# Editing a nanobody against a ribosomal protein acetyltransferase

The target, [ribosomal protein bS18]-alanine N-acetyltransferase from Saccharospirillum: MKLLPARVDDFNALVILDAEAGPHPWSVMALQQALKESRVWQIEHDGELAGFLVGESVLDESSLLHLAVARAYQGRGLARQALKHWLVQLHRLGQQRCILEVRPSNVPALAVYQGLGFTQIGQRRRYYADGEDAWVMALTL

The starting nanobody, numbered sequentially rather than by an antibody scheme: QVQLVESGGGLVQAEGSLRLSCLVSGDTLGTIQMGWYRQAPGKQREFVARILVSGPPRYADSVRGRFTISKDNSKKTLYLQMGSLQPEDTAVYYCRLVKGTAYWGQGTQVTVSS

Predicted complex (target, then binder):
């Protein structure tokens, strides 16, 4: 598994991948913007595009905004491996913590985040469009 | 449903060339990527080359500069142009397409004699 900067040319493949990966794909416009701003990393497994993550850093704090694994590659631990790799990079760059929002109903994602040492630090009521709360989780780097 | 059929394999002398073809049939809407893999006797299947629905291709280090992947959408065919072939390139070559799940062809044998 390798974590590599995504290119703008990857846009169409990432949109297709995201739409099949789960029930809550990221906005196509937001993904296009993130690609233009170099905030997207592709997950490469055995030479193939297996997923991507979107992150950002402001001062000494980073946020994981989105993480998706292609359906053909799900169930192999790639999300955890990719996120761990990205967190190591953030630590080396001097970031002090990583923050994310997650649906409490997203049990698979919660298991990944908790397994990497993220802990809940708060919640945002009715954060998602369907009215679900977001848990705010953080990891000290 | 997608079906993949490879052709173009055979016996070739070292330093020779071959062109593999993969004919694609069925519903390809939603394809993320296509590529070539190979499996030598007693080894695990390994990546050779792939292309996304658009954008530049990627290659395994062992074939970079010698092999070229391409596709012809009008013929629904993926190609692998193999040059400067060596005995270690001997393998069964498989076509692969990823759309929801992954699809594999039956493979085509390439044998490079010294």
């Amino acid at each position: 598994m390798k974590l590599l900067p995504a290119r703008v040319d990857d846009f169409n493949a990432l949109v297709i991948l995201d739409a099949e990966a789960g029930p809550h794909p990221w906005s196509v416009m937001a993904l296009q913007q993130a690609l233009k701003e170099s905030r997207v990393w592709q997950i490469e497994h055995d030479g193939e595009l297996a997923g991507f993550l979107v992150g950002e850093s402001v001062l000494d704090e980073s946020s994981l905004l989105h993480l998706a694994v292609a359906r053909a590659y799900q169930g192999r631990g790639l999300a955890r491996q990719a996120l761990k790799h990205w967190l190591v990079q953030l630590h080396r760059l001097g970031q002090q913590r990583c923050i994310l929002e997650v649906r409490p109903s997203n049990v698979p994602a919660l298991a990944v985040y908790q397994g990497l040492g993220f802990t809940q630090i708060g919640q945002r009521r009715r954060y998602y469009a369907d009215g679900e709360d977001a848990w705010v989780m953080a990891l000290t780097l | 449903q997608v079906q993949l059929v490879e052709s173009g394999g055979g016996l070739v002398q070292a330093e020779g060339s071959l062109r593999l073809s993969c004919l694609v049939s069925g519903d390809t809407l939603g394809t993320i990527q296509m590529g070539w893999y190979r499996q030598a006797p007693g080894k695990q299947r390994e990546f050779v080359a792939r292309i996304l629905v658009s954008g530049p291709p990627r290659y395994a280090d062992s074939v970079r500069g010698r092999f070229t992947i391409s596709k012809d959408n009008s013929k629904k065919t993926l190609y692998l142009q193999m040059g400067s072939l060596q005995p270690e390139d001997t393998a069964v070559y498989y076509c692969r397409l990823v759309k929801g799940t992954a699809y594999w062809g039956q493979g085509t044998q390439v044998t490079v004699s010294s």

None of these binders was made or tested, and all structures and binding effects are computed predictions.

1. R50M, in the nanobody's CDR2, was predicted to be strongly deleterious. The arginine had formed a salt bridge with target E44 and a hydrogen bond to the backbone of target G47, and the mutant could not be placed on the target with confidence. Methionine is long and flexible but has no charge or side-chain hydrogen-bond donor, which probably explains the loss. The starting design remained the reference.

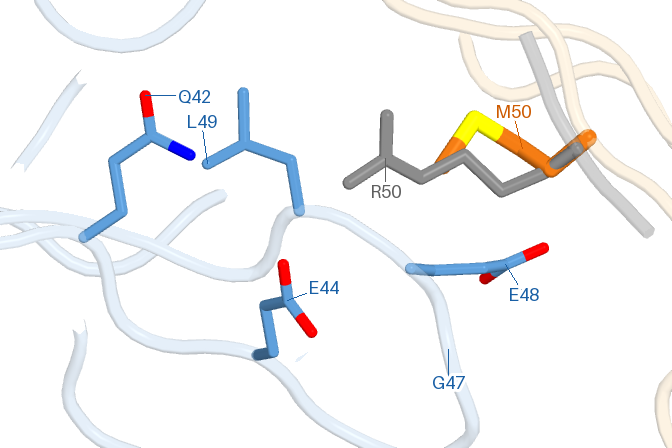
R50M near target E44, G47 and E48, with the old side chain in gray, the new one in orange and target residues in blue. Each close-up shows one of several predicted models, with close polar atoms joined by dashes; a bond that most other predictions lack is treated as absent in the text.

2. S54N, also in CDR2, made the nanobody more likely to bind, by the model. Serine had only grazed target D9 and N12, whereas the longer asparagine rested against N12. Binder L52 also picked up contact with target D10, although binder R50 lost its salt bridge to target E44. A closer fit along CDR2 may have outweighed that loss. This mutant became the reference.

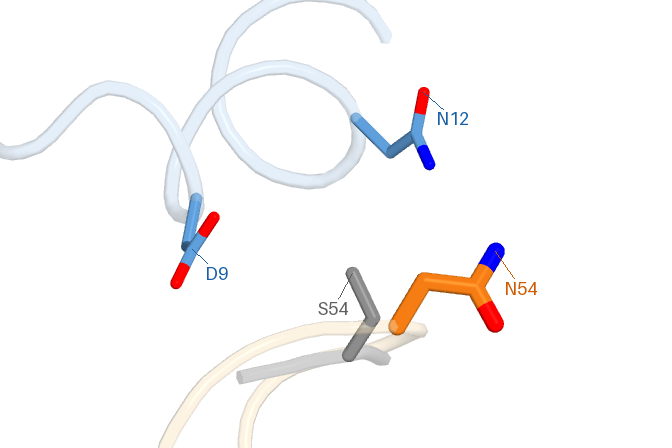
S54N beside target D9 and N12.

3. For V53L, next door in CDR2, the predicted effect was strongly deleterious. Valine had lain against N12 and A13 on a target helix, and leucine kept only N12. Even the return of the salt bridge between binder R50 and target E44 did not compensate. Leucine branches farther from the backbone and may fit this spot poorly, though the contacts alone hardly account for so large a drop.

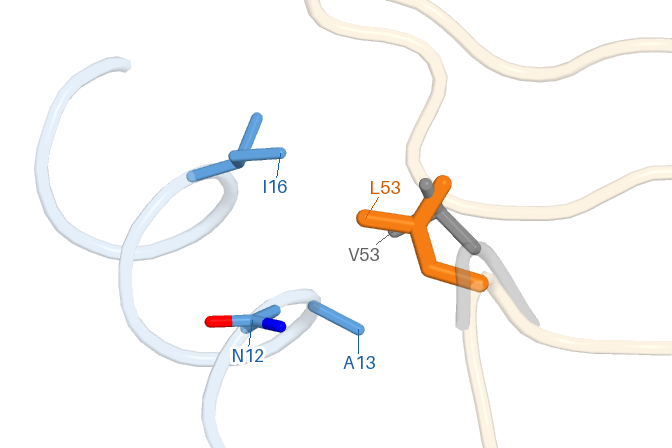
V53L with target N12, A13 and I16.

4. The CDR2 edit P56T was predicted to be beneficial. Proline had simply leaned on target D9, while threonine sat against target D10 and hydrogen-bonded to it. Binder N54 now made hydrogen bonds to D10 and the backbone of D9, and binder R50 gained contact with target E48. Proline cannot donate a hydrogen bond, so a polar replacement plausibly suited this acidic loop better. The new reference carried S54N and P56T.

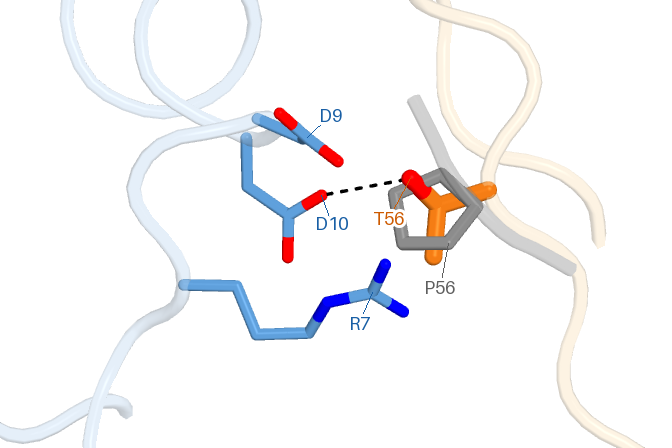
P56T next to target R7, D9 and D10.

5. With I32H in CDR1, the nanobody was far less likely to bind, by the model. Isoleucine had nestled against I16 and L17, a hydrophobic patch on the target helix, and histidine left no reliable pose. Its flat, polar ring was probably a poor match for those aliphatic side chains. The edit was dropped.

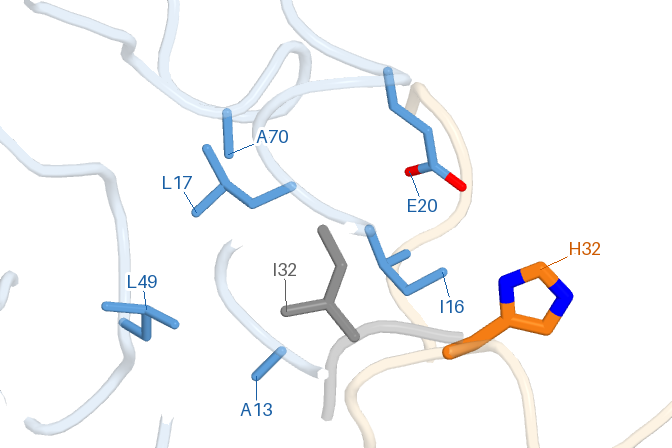
I32H among target A13, I16, L17 and L49.

6. R50F, in CDR2, was predicted to be highly deleterious. In the reference, the arginine bridged to target E44, hydrogen-bonded to the target's G47 backbone and lay against its E48. The model found no convincing complex with phenylalanine. An aromatic ring offers packing surface but cannot replace either polar interaction, so this result, like that of methionine, suggested that bulk was not enough.

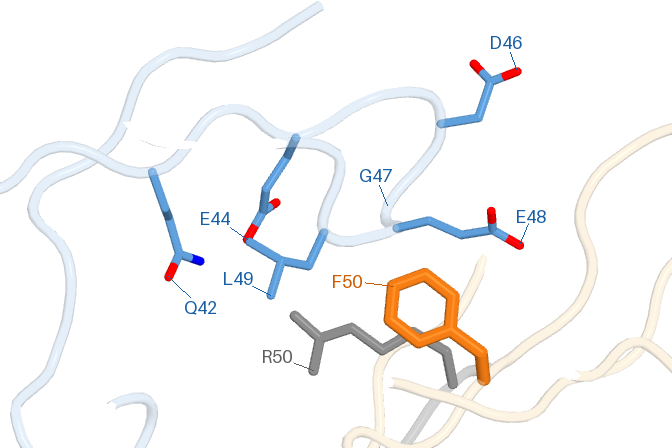
R50F facing target E44, G47 and E48.

7. R58N, at the far end of CDR2, left the nanobody much less likely to bind, according to the model. Like binder R50, R58 had formed a salt bridge with target E44, and the asparagine mutant had no dependable pose. Asparagine is polar, but it is neutral and much shorter. The site seemed to need charge, reach or both.

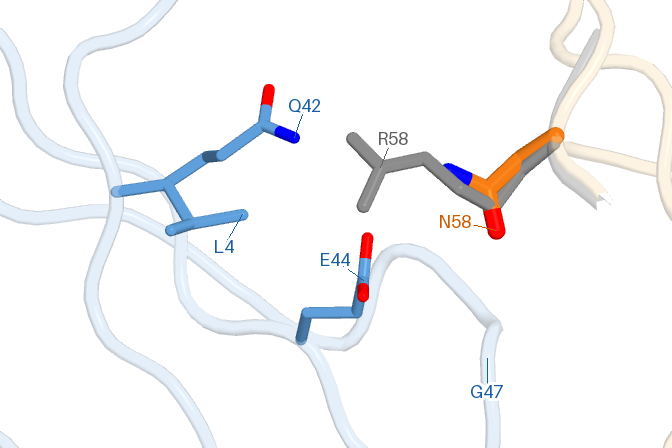
R58N laid onto the earlier design's pose, near target L4, Q42 and E44.

8. R50E and R58K in CDR2, together with V98I in CDR3, were predicted to be severely deleterious. Both arginines had paired with target E44, while the valine had only brushed target E48 and A72. No trustworthy pose emerged. Placing a negative charge near E44 and E48 was the obvious suspect, but the edits were not separated, so whether lysine could serve at binder position 58 stayed open.

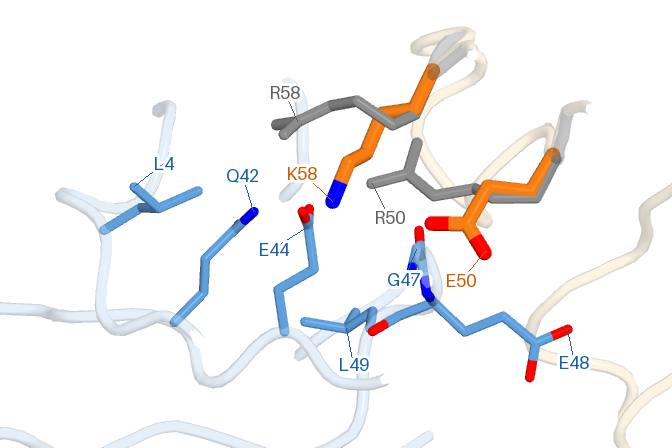
R50E and R58K laid onto the earlier design's pose, near target E44, G47 and E48.

9. The model rated the CDR2 edit R58S strongly deleterious. Serine removed the side chain that had reached target E44, and the mutant's position on the target became uncertain. Two small polar residues had now fared similarly here, which suggested that hydrogen-bonding ability alone could not stand in for a long, positively charged side chain.

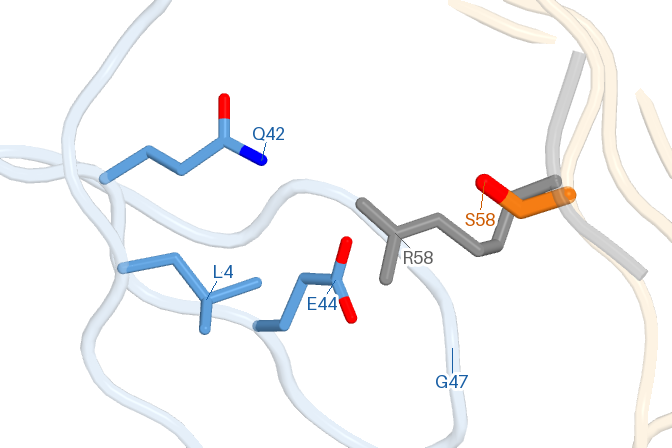
R58S with target L4, Q42, E44 and G47.

10. Combining I32V in CDR1 with R50L and N54R in CDR2 made predicted binding far less likely. The original residues had covered target I16 and L17, paired with target E44, and hydrogen-bonded to target D9 and D10, respectively. The mutant yielded no credible complex. Given the earlier results, losing R50 could have been enough, so little could be concluded about the other two edits.

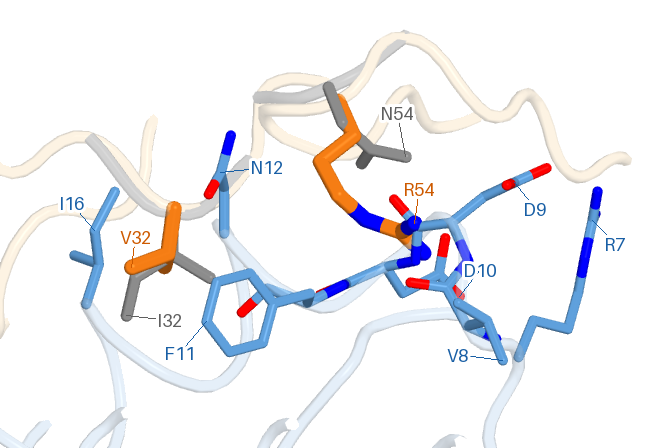
I32V and N54R laid onto the earlier design's pose, near target D9, D10, N12 and I16.

11. R50G, in CDR2, was likewise predicted to be very deleterious. Glycine removed the whole side chain that had engaged target E44, G47 and E48, and the model could not settle on a pose. Because an absent side chain fared badly just as bulky ones had, crowding was an unlikely common cause. The simpler inference was that arginine's own interactions mattered.

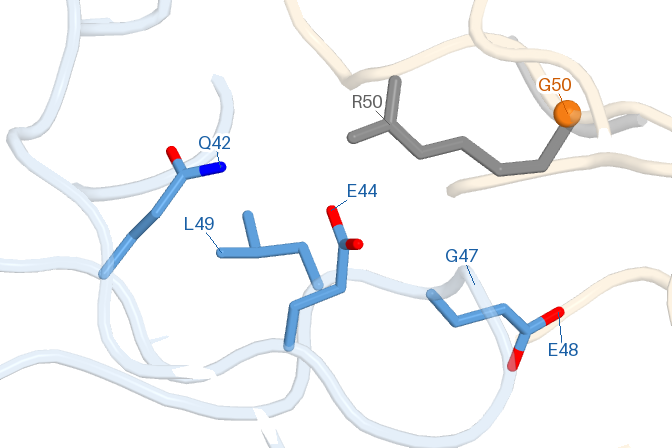
R50G laid onto the earlier design's pose, beside target E44, G47 and E48.

12. V53I, in CDR2, came out about neutral in the prediction. Valine by now lay against target A13 and I16, and isoleucine retained only A13. Unlike leucine, isoleucine shares valine's branch at the beta carbon, which may be why it was tolerated. It offered no clear gain, so the reference kept valine.

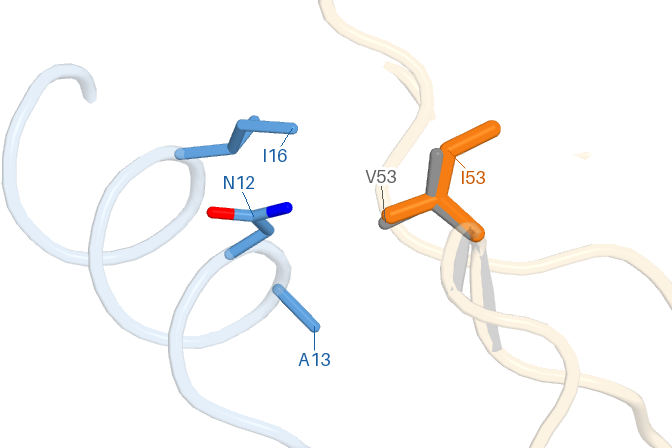
V53I against target N12, A13 and I16.

13. I32L in CDR1, with N54S and T56N in CDR2, was predicted to be beneficial. Leucine kept target I16 and L17 and added A13. Serine, the original residue at 54, gave up the hydrogen bond to the target's D9 backbone but bonded to and rested against target D10, as did the new N56. Elsewhere, binder R58 gained contact with target G47 and binder L52 lost target A13, while hydrogen bonds from binder Y37 to the target's D46 backbone and from the binder's G100 backbone to target E20 disappeared. Broader coverage of the helix may have helped, but no edit could be credited alone. All three entered the new reference.

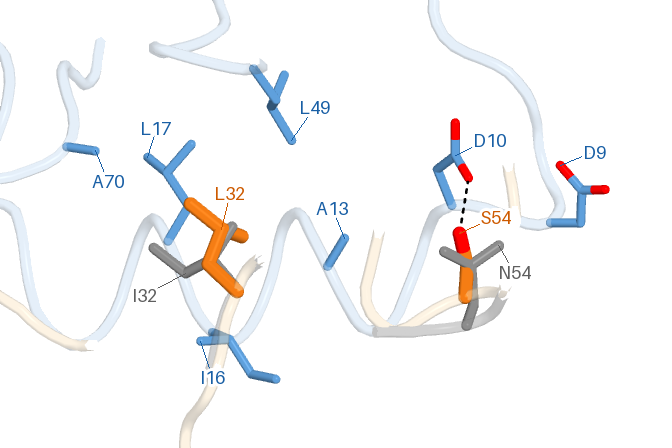
I32L and N54S with target D9, D10, A13, I16 and L17.

14. G100E, in CDR3, made the nanobody much less likely to bind, by the model. Glycine had formed a backbone-to-backbone hydrogen bond with target A72, and the glutamate mutant had no well-defined pose. A side chain might crowd this close approach or restrict a loop shape that glycine allows. Repulsion from nearby target E20 could have added to the cost.

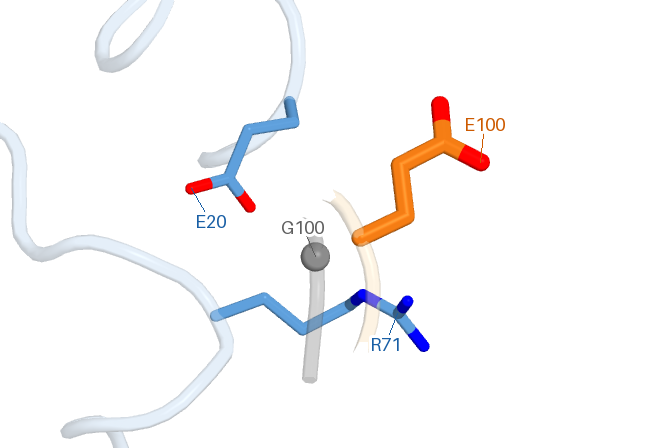
G100E laid onto the earlier design's pose, near target E20 and R71.

15. The CDR1 edit G30K was predicted to be essentially neutral. Glycine had made only glancing contact with target I16, and lysine did the same. This position seemed to lie at the rim of the interface, where a long side chain could fit without contributing much. The reference was unchanged.

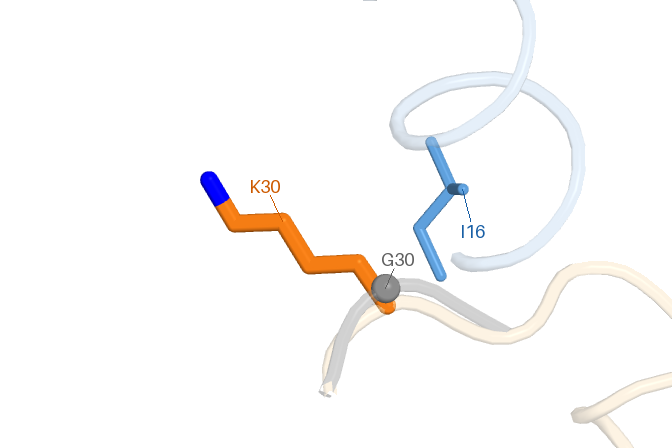
G30K near target I16.

16. Q33E in CDR1, L52Y in CDR2 and V98F in CDR3 were together predicted to be strongly deleterious. Glutamine had lain against target E48 and L49 and hydrogen-bonded to the L49 backbone. Leucine had contacted target D10 and L49, while valine had just skimmed target E48, A72 and Y73. The mutant could not be reliably positioned. A new negative charge beside E48 or crowding by either aromatic ring could explain this, but their effects could not be told apart.

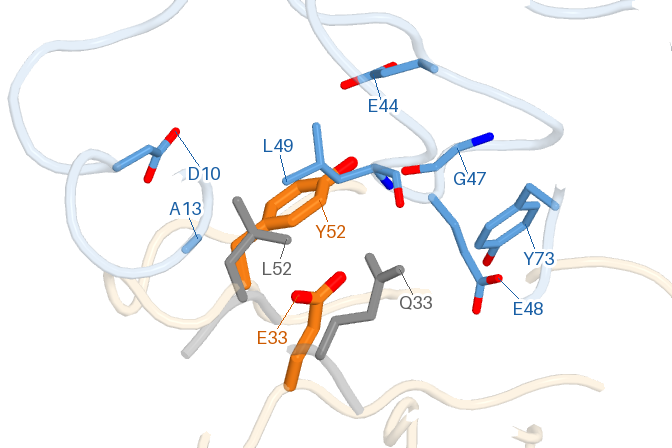
L52Y and Q33E laid onto the earlier design's pose, near target D10, E48 and L49.

17. G100Y, in CDR3, left the nanobody far less likely to bind, by the model. The backbone hydrogen bond to target A72 survived, but binder L32 lost contact with target I16 and binder R58 with target G47. These distant losses suggested that the nanobody had shifted to accommodate the ring. Since tyrosine is uncharged, size or backbone shape explained both results at position 100 better than charge alone.

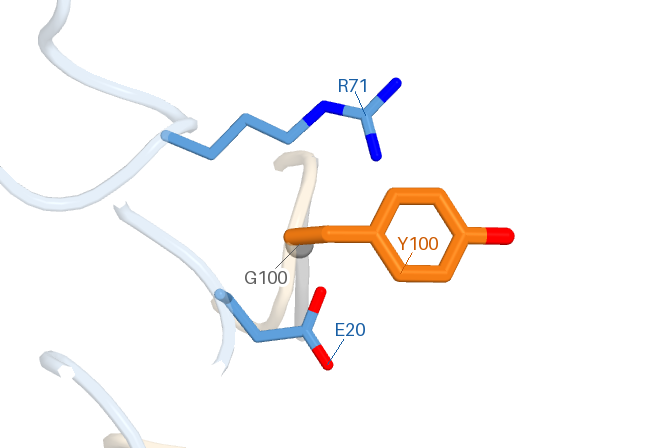
G100Y beside target E20 and R71.

The best design overall was the reference from mutant 13: QVQLVESGGGLVQAEGSLRLSCLVSGDTLGTLQMGWYRQAPGKQREFVARILVSGNPRYADSVRGRFTISKDNSKKTLYLQMGSLQPEDTAVYYCRLVKGTAYWGQGTQVTVSS

It differed from the start by I32L and P56N, since position 54 had returned to serine. By the model, it was far more likely to bind than the starting nanobody, and its interface was predicted with confidence.

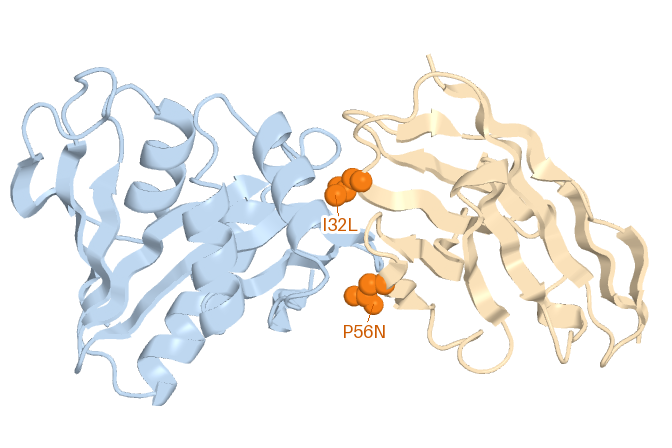
The final complex, with the target in pale blue, the binder in pale orange and side chains that differ from the start as orange spheres.

The predictions favored, above all, arginines at binder positions 50 and 58, both paired with target E44. Every mutant that replaced either fared far worse. Around neighboring target E48, the best design kept binder Q33, Y37, F47 and R96, with Y37 donating a hydrogen bond and R96 forming a salt bridge. Q33 also bonded to the target's L49 backbone and R96 to target Y73, although none of these binder residues was edited alone.

Against the target helix bearing A13, I16 and L17, the model preferred aliphatic side chains: leucine or isoleucine at binder position 32 and valine or isoleucine at 53, with binder L52 nearby on target D10 and L49. Target D10 was well served by small polar donors, serine or asparagine at 54 and threonine or asparagine at 56. Glycine was favored at binder position 100, where the backbone met target A72, while position 30 tolerated lysine.

The predictions argued against giving up either arginine, placing histidine at 32 or leucine at 53, and putting a large side chain at 100. New acidic residues facing this already acidic surface also looked unpromising, though that evidence was confounded by other edits or by the loss of glycine.